Residue replacements in a minibinder against a Eubacterium zinicin-like metallopeptidase

Target metallopeptidase: MIALTIDEFTEEMQKLADELPEEFFDHLNMQIMIEETAKKSPEKISVPLYIMGEFVINALGRGIRIYYGSFEAVFGYLDRAALINEMRRVLRHEMRHHMESRAGLRDLEIIDRMDLDALQKKHTP

Starting 80-residue binder: SLSPEELLARFNEAFGYKPGEPAPKDLARPEENPDDTVTIYILKDPRLAELAAKGLSPDDLIAALLERGRMSAETVPKNQ

Here is the predicted structure of the unmutated complex.
């Protein structure tokens, strides 16, 4: 179904990482971790969604986790080239979080708060 | 060597991101259709969806997120 096996997916992800300058990986000591399983959104979100990847900070350091099982579930019908394009976008998304975290930025919550207030006015007195 | 701020600026310039722009796609949901297509929903900001879900049904949440540009939908054919 999915155009890449997990071994091929891992190899292609390494090639996608090699497209990026080495200095973007500074302080990313856990590197890129490929998980065979899918990950679903928390139950508090009423629409079940798959998590494609995540930027991780914990006591062990900083890393990017990519969920092959989520790609199977969401992008299992794409051809190889289209699948690799989605993998590239997800990796770069998680790298953006790493870059922002290193630079100390937190501004995205302010923008989202304004949008949330607009949405919630339809459902509160 | 470049500072974290200079590295971020280089990253954003290289990939067309603006400071404060919502994060790109990292949450998704497939929906299979009767006509051998699949619609892929992509949530651009999972934190906003978590907060908005407190008062909305699933259908209303999807509709609200699509209207506000915080979720996208794309329909593609299934592989043969």
């Amino acid at each position: 179904m999915i155009a890449l096996t997990i071994d091929e997916f891992t190899e292609e992800m390494q090639k996608l990482a090699d497209e990026l300058p080495e200095e973007f990986f500074d302080h990313l000591n856990m590197q890129i971790m490929i998980e065979e399983t899918a990950k679903k959104s928390p139950e508090k979100i009423s629409v079940p969604l798959y998590i494609m990847g995540e930027f991780v900070i914990n006591a062990l350091g900083r890393g990017i986790r990519i969920y092959y099982g989520s790609f199977e579930a969401v992008f299992g019908y794409l051809d190889r080239a289209a699948l690799i394009n989605e993998m590239r976008r997800v990796l770069r998304h998680e790298m953006r979080h790493h870059m922002e975290s290193r630079a100390g930025l937190r501004d995205l919550e302010i923008i989202d708060r304004m949008d949330l207030d607009a949405l919630q006015k339809k459902h509160t007195p | 060597s470049l500072s974290p701020e200079e590295l971020l600026a280089r990253f954003n310039e290289a990939f067309g991101y603006k400071p404060g722009e919502p994060a790109p796609k990292d949450l998704a949901r497939p929906e299979e259709n009767p006509d051998d297509t699949v619609t892929i929903y992509i949530l651009k900001d999972p934190r906003l969806a978590e907060l908005a879900a407190k008062g909305l049904s699933p259908d209303d949440l999807i509709a609200a997120l699509l209207e506000r540009g915080r979720m996208s939908a794309e329909t593609v054919p299934k592989n043969q």

The site spanned several target helices and loops. The binder's first helix lay on a largely hydrophobic patch around target Phe24, Met95, Met99 and Ala103. Its first strand ran along target Pro48 to Met52, and the preceding loop passed the polar target residues Arg89, His93 and Glu94. Its later strands met target Phe75, Tyr77 and Leu78, and its other helices reached target Val47 and Leu116.

All contacts and changes in binding were estimated from modeled structures, and none was tested experimentally. Each variant was compared with its parent, the best design at that point.

1. Replacing binder Ala28 with Arg and Arg47 with Gln greatly reduced predicted binding. Ala28, in the first strand, had made a backbone hydrogen bond with target Tyr50 and rested against Met52 and Val74, whereas loop residue Arg47 had only grazed target Glu109. The variant could not be placed reliably. Arginine may have been too large for position 28, although its effect was not isolated.

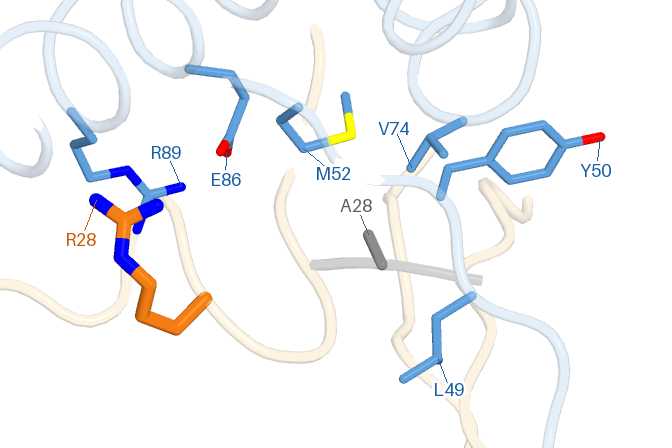
Ala28 to Arg laid onto the parent's pose, with the old side chain gray, the new one orange and target residues, including Tyr50, Met52 and Val74, blue. The close-ups each come from a single predicted structure, whose polar contacts are dashed; some don't hold up in repeat predictions, and the text doesn't count them.

2. The variant with Phe15 to Arg, Arg29 to Lys and Asp45 to Thr was a much poorer predicted binder, with no dependable model of the complex. Phe15, in the first helix, had contacted target Leu20 and Arg92, Arg29 had hydrogen-bonded to the backbone of target Pro48, and Asp45 had sat near target Asp112. Exchanging an aromatic ring for a positive charge beside target Arg92 plausibly outweighed any relief of repulsion at Asp112.

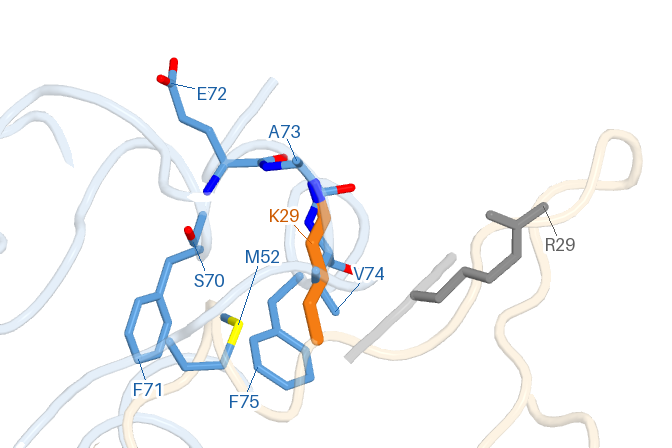
Arg29 to Lys laid onto the parent's pose, with target Met52 and Ser70 through Phe75.

3. Leu27 to Met and Pro30 to Ala, both in the first strand, improved predicted binding. Met27 kept the contacts with target Leu49 and Ile51, while Ala30 retained target Val74 but gave up Tyr50. Elsewhere, binder Lys25 reached target Asp112 and binder Ala49 reached target Asp115, though binder Arg10 lost its salt bridge to target Glu23. A flexible methionine or the removal of proline may have let the strand settle better. This variant became the parent.

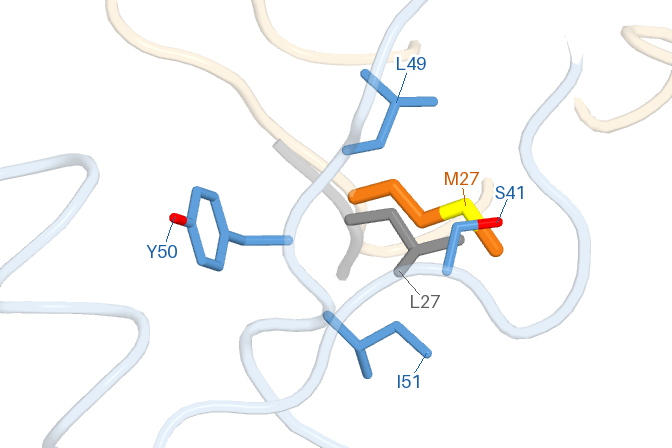
Leu27 to Met, with target Ser41, Leu49, Tyr50 and Ile51.

4. With Lys18 to Glu and Val38 to Thr, computed binding went down sharply and the binder's position became uncertain. Loop residue Lys18 had only brushed target Arg96, but Val38, in the second strand, had lain against target Tyr77. Threonine has a hydroxyl in place of a methyl, which may have suited that ring less well. The charge reversal could also have contributed.

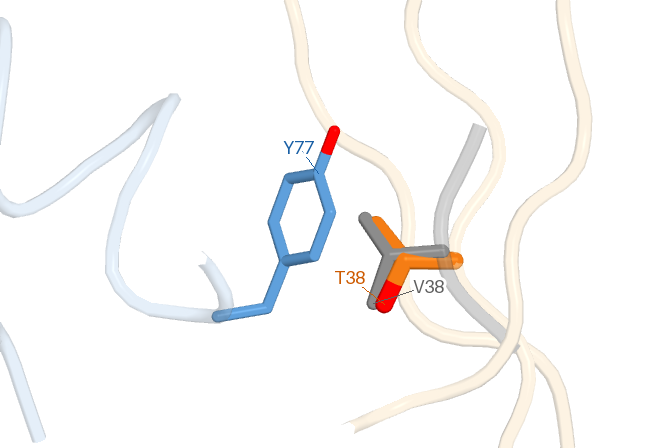
Val38 to Thr, with target Tyr77.

5. Ala28 to Val and Pro58 to Tyr gave a far poorer predicted binder, for which no reliable placement emerged. Ala28 had fitted against target Met52 and Val74, and Pro58, in the third helix, against target Ser46. Both replacements added bulk. As in variant 1, crowding at position 28 may have disrupted backbone pairing with target Tyr50.

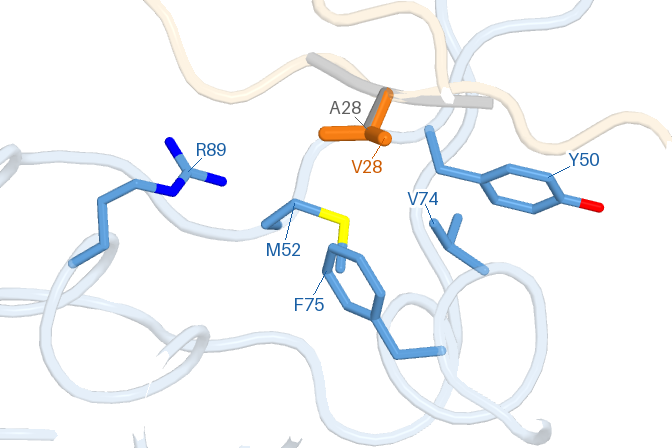
Ala28 to Val, with target residues including Tyr50, Met52 and Val74.

6. After Leu8 to Arg and Gly20 to Ala, predicted binding was greatly reduced. Leu8 had nestled among target Met99, Glu100, Ala103 and Leu105, whereas arginine scarcely reached Glu100, and the binder shifted. Loop position 20 made no lasting contact in either design, so lost hydrophobic packing beneath the first helix was the likelier cause.

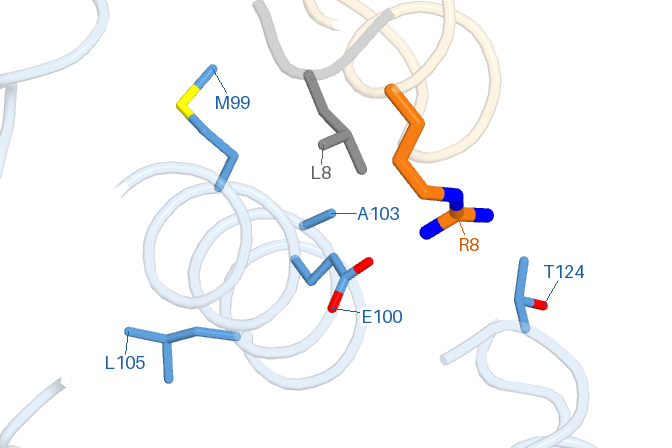
Leu8 to Arg, with target residues including Met99, Glu100, Ala103 and Leu105.

7. Combining Glu32 to Asp, Ile40 to Asn and Asn79 to Asp sent computed binding far down and left no trustworthy pose. Glu32 had hydrogen-bonded to target Tyr77, and Ile40, in the second strand, had covered target Phe75 and Leu78. Binder Asn79 had no persistent contact in this parent. The shorter Asp32 may have fallen short of the tyrosine, and polar Asn40 probably matched its hydrophobic neighbors poorly.

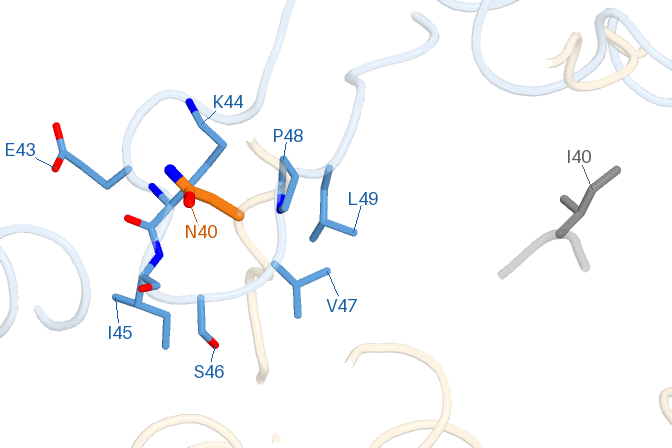
Ile40 to Asn laid onto the parent's pose, with target Glu43 through Leu49.

8. Asp26 to Asn and Met27 to Ile reduced predicted binding. Asn26, just before the first strand, kept the backbone pairing with target Met52. It exchanged a salt bridge to target Arg89 and a like-charge approach to Glu94 for hydrogen bonds to both. Ile27 held target Leu49 but lost Ile51. Either the missing salt bridge or the shorter reach of isoleucine could have outweighed the new hydrogen bonds.

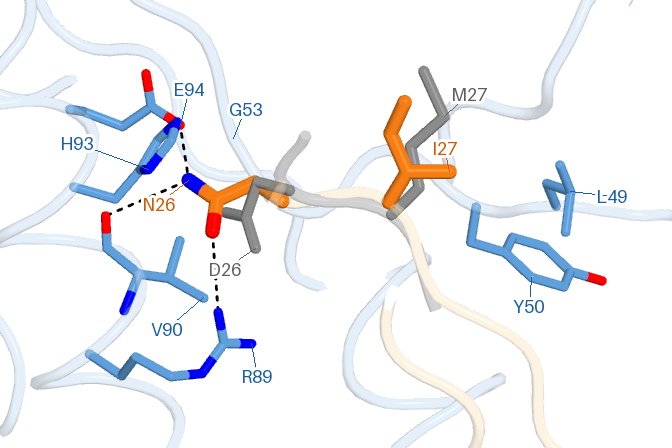
Asp26 to Asn and Met27 to Ile, with target residues including Leu49, Arg89, His93 and Glu94.

9. The variant carrying Met27 to Val and Leu61 to Ala was a poorer predicted binder. Like isoleucine, Val27 touched target Leu49 without reaching Ile51, suggesting that side chains branched next to the backbone fitted less well here. In the third helix, Ala61 lost leucine's contact with target Val47 and only skimmed Ser46, which may have added to the cost.

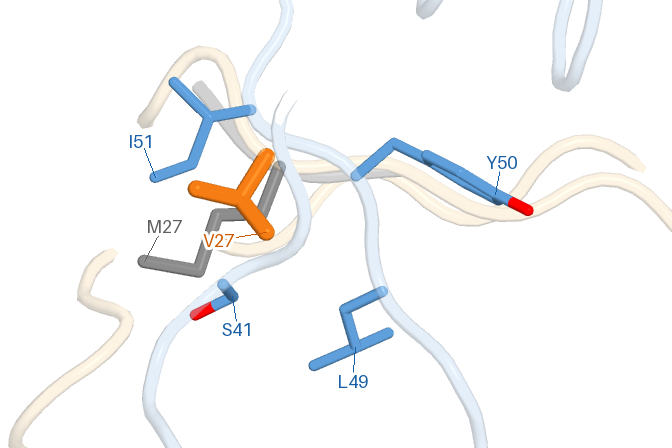
Met27 to Val, with target Ser41, Leu49, Tyr50 and Ile51.

10. With Ala14 to Arg and Ala28 to Gly, computed binding went up. Arg14 extended from the first helix onto target Pro21 and Phe24, where alanine had made no stable contact. Gly28 gave up packing against target Met52 and Val74 but preserved the backbone bond to Tyr50. The gain may have come from arginine's long chain covering more surface, from a closer fit of the strand, or both. The two replacements were carried forward.

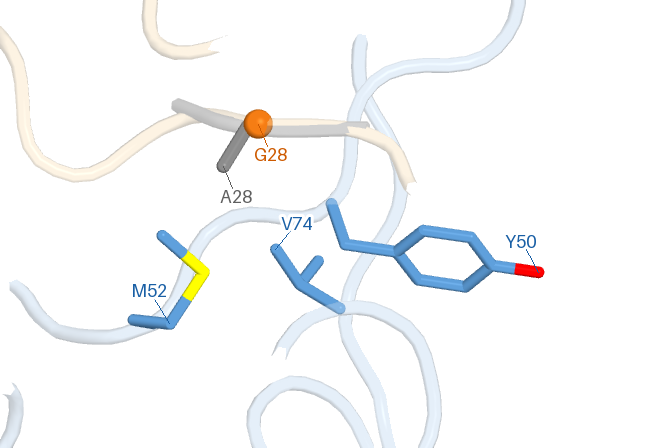
Ala28 to Gly, with target Tyr50, Met52 and Val74.

11. Pro24 to Glu, Ala53 to Glu and Glu74 to Arg produced a better predicted binder. Loop position 24 traded a backbone hydrogen bond to target His93 for a backbone bond and a salt bridge to Arg89, although it now lay near target Glu86. Positions 53 and 74 had lacked regular contacts. Glu53, in the second helix, now leaned on target Leu119, and Arg74, in the third strand, formed a salt bridge with target Glu86. Complementary charges probably helped, and this variant became the parent.

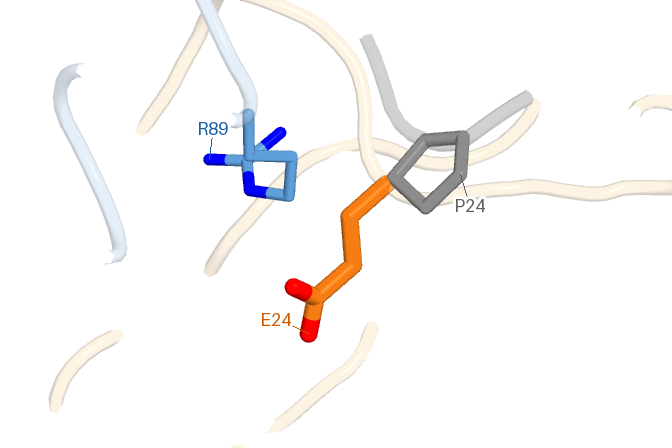
Pro24 to Glu, with target Arg89.

12. Following Pro4 to Asp and Glu24 to Gln, predicted binding was reduced. Asp4, in the first helix, stayed against target Arg102 and Ala103 and added a salt bridge to Arg102. Gln24 still hydrogen-bonded to target Arg89 but could not pair with its charge. The bridge at position 24 may have been worth more than the new one, or proline may have better suited the start of the helix.

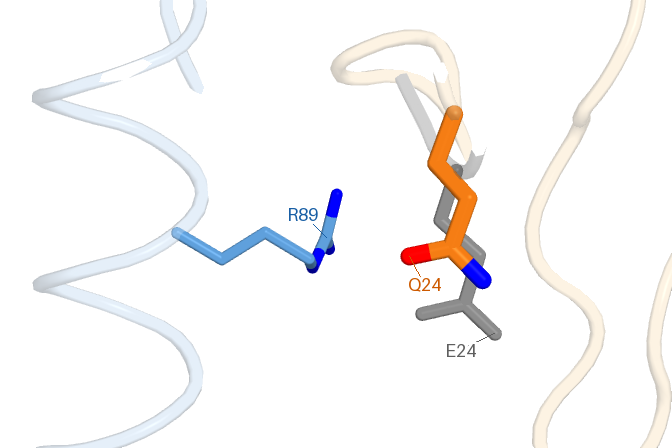
Glu24 to Gln, with target Arg89.

13. Tyr17 to Asp, Asp26 to His and Arg74 to Phe made a much poorer predicted binder. Loop position 17 lost its packing against target Arg96, and Phe74 only grazed target Leu78 instead of bridging to Glu86. Binder Glu24 also lost its packing and backbone bond with target Arg89. His26 kept the pairing with target Met52 and added hydrogen bonds to Gly53, His93 and Glu94, which apparently could not compensate.

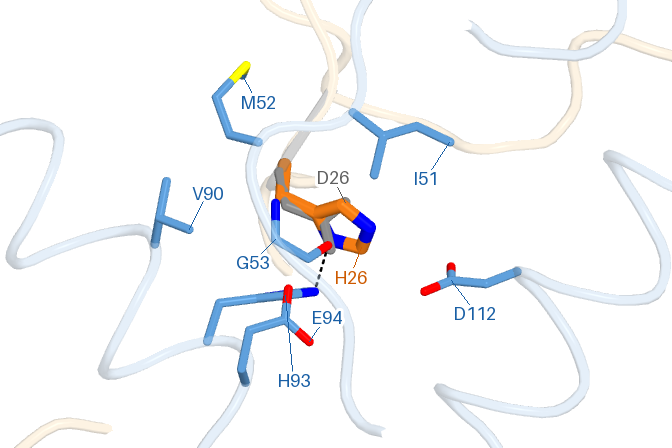
Asp26 to His, with target residues including Met52, Gly53, His93 and Glu94.

14. When Leu8 to Glu was paired with Met27 to Phe, computed binding dropped steeply. Glu8 remained against target Met99, Glu100 and Ala103, but lost Leu105 and set a negative charge beside Glu100. Phe27 preserved the contacts with target Leu49 and Ile51. Together with variant 6, this suggested that position 8 tolerated neither charge, although a cost from the larger ring could not be excluded.

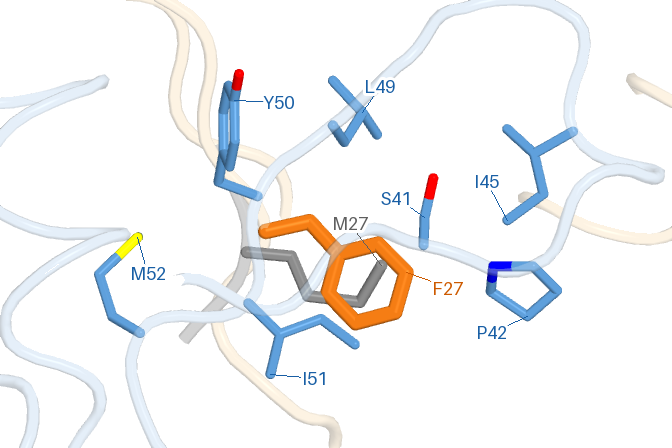
Met27 to Phe, with target residues including Leu49, Tyr50 and Ile51.

15. Ala30 to Pro and Arg74 to Ile strongly reduced predicted binding. Pro30 regained contact with target Tyr50, but Ile74 lost the bridge to target Glu86 and found no other partner. The binder moved, and its Glu24 again lost packing and a backbone bond with target Arg89. As in variant 13, this suggested that Arg74 helped hold Glu24 in place, perhaps by offsetting the nearby target acid.

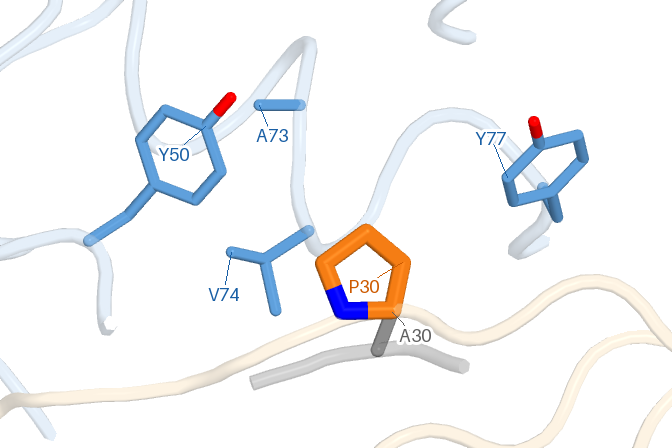
Ala30 to Pro, with target Tyr50, Ala73, Val74 and Tyr77.

16. The variant with Ile40 to Leu, Pro46 to His and Pro77 to Phe was a far poorer predicted binder and had no well-defined pose. Ile40 had contacted target Phe75 and Leu78, loop residue Pro46 had rested on target Leu108 and Glu109, and Pro77 had lightly touched target Tyr77. Altered packing or the loss of two rigid prolines might have been responsible, but the contacts did not settle the cause.

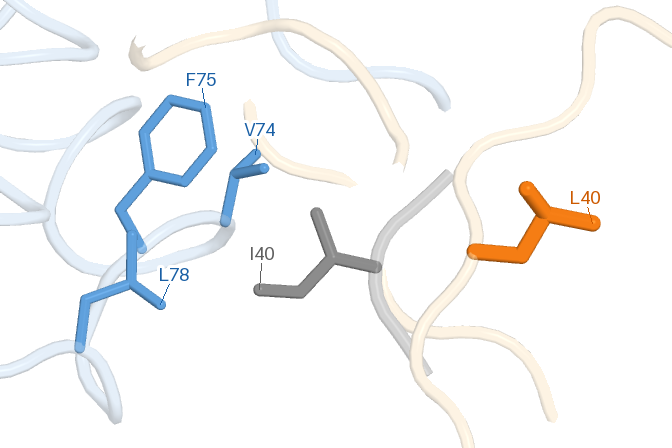
Ile40 to Leu laid onto the parent's pose, with target Val74, Phe75 and Leu78.

17. With Arg47 to Ile and Val76 to Met, computed binding went down by a wide margin. Arg47 had been at the fringe of target Asp112, and Val76, in the third strand, had sat against target Leu78. Neither new residue held a contact, the binder shifted, and its Glu24 lost the backbone bond to target Arg89. Methionine may have fitted poorly where compact valine had sat, though these local losses only partly explained so large an effect.

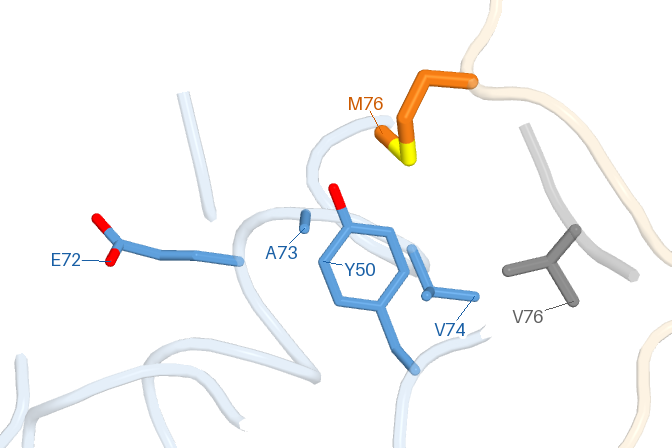
Val76 to Met, with the parent laid onto the variant's pose and target Tyr50, Glu72, Ala73 and Val74 shown.

Variant 11 was the best design overall and a far better predicted binder than the start. It carried Ala14 to Arg, Pro24 to Glu, Leu27 to Met, Ala28 to Gly, Pro30 to Ala, Ala53 to Glu and Glu74 to Arg.

Final binder: SLSPEELLARFNERFGYKPGEPAEKDMGRAEENPDDTVTIYILKDPRLAELAEKGLSPDDLIAALLERGRMSARTVPKNQ

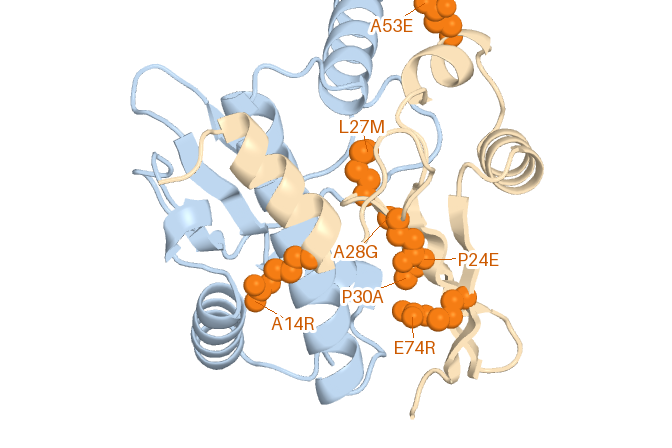
The final complex, with the target pale blue, the binder pale orange and side chains that differ from the start as orange spheres.

Because every variant combined replacements, the preferences of single positions remained inferences. The predictions favored a binder whose residues 26 and 28 paired backbone to backbone with target Met52 and Tyr50. The preferred form of this segment had aspartate at 26, a flexible hydrophobic side chain at 27 spanning target Leu49 and Ile51, and small residues at 28 and 30. Nonpolar packing flanked it, with binder Leu8, Phe11 and Phe15 on the patch beneath the first helix, and binder Val38, Ile40 and Val76 around target Phe75, Tyr77 and Leu78. The predictions also favored an acid at 24 facing target Arg89, arginine at 74 facing target Glu86, and long side chains at 14 and 53 reaching target Pro21 and Leu119. They disfavored designs with charge at 8 or 15, polar groups at 38 or 40, valine or isoleucine at 27, added bulk at 28, or neutral residues at 24 or 74.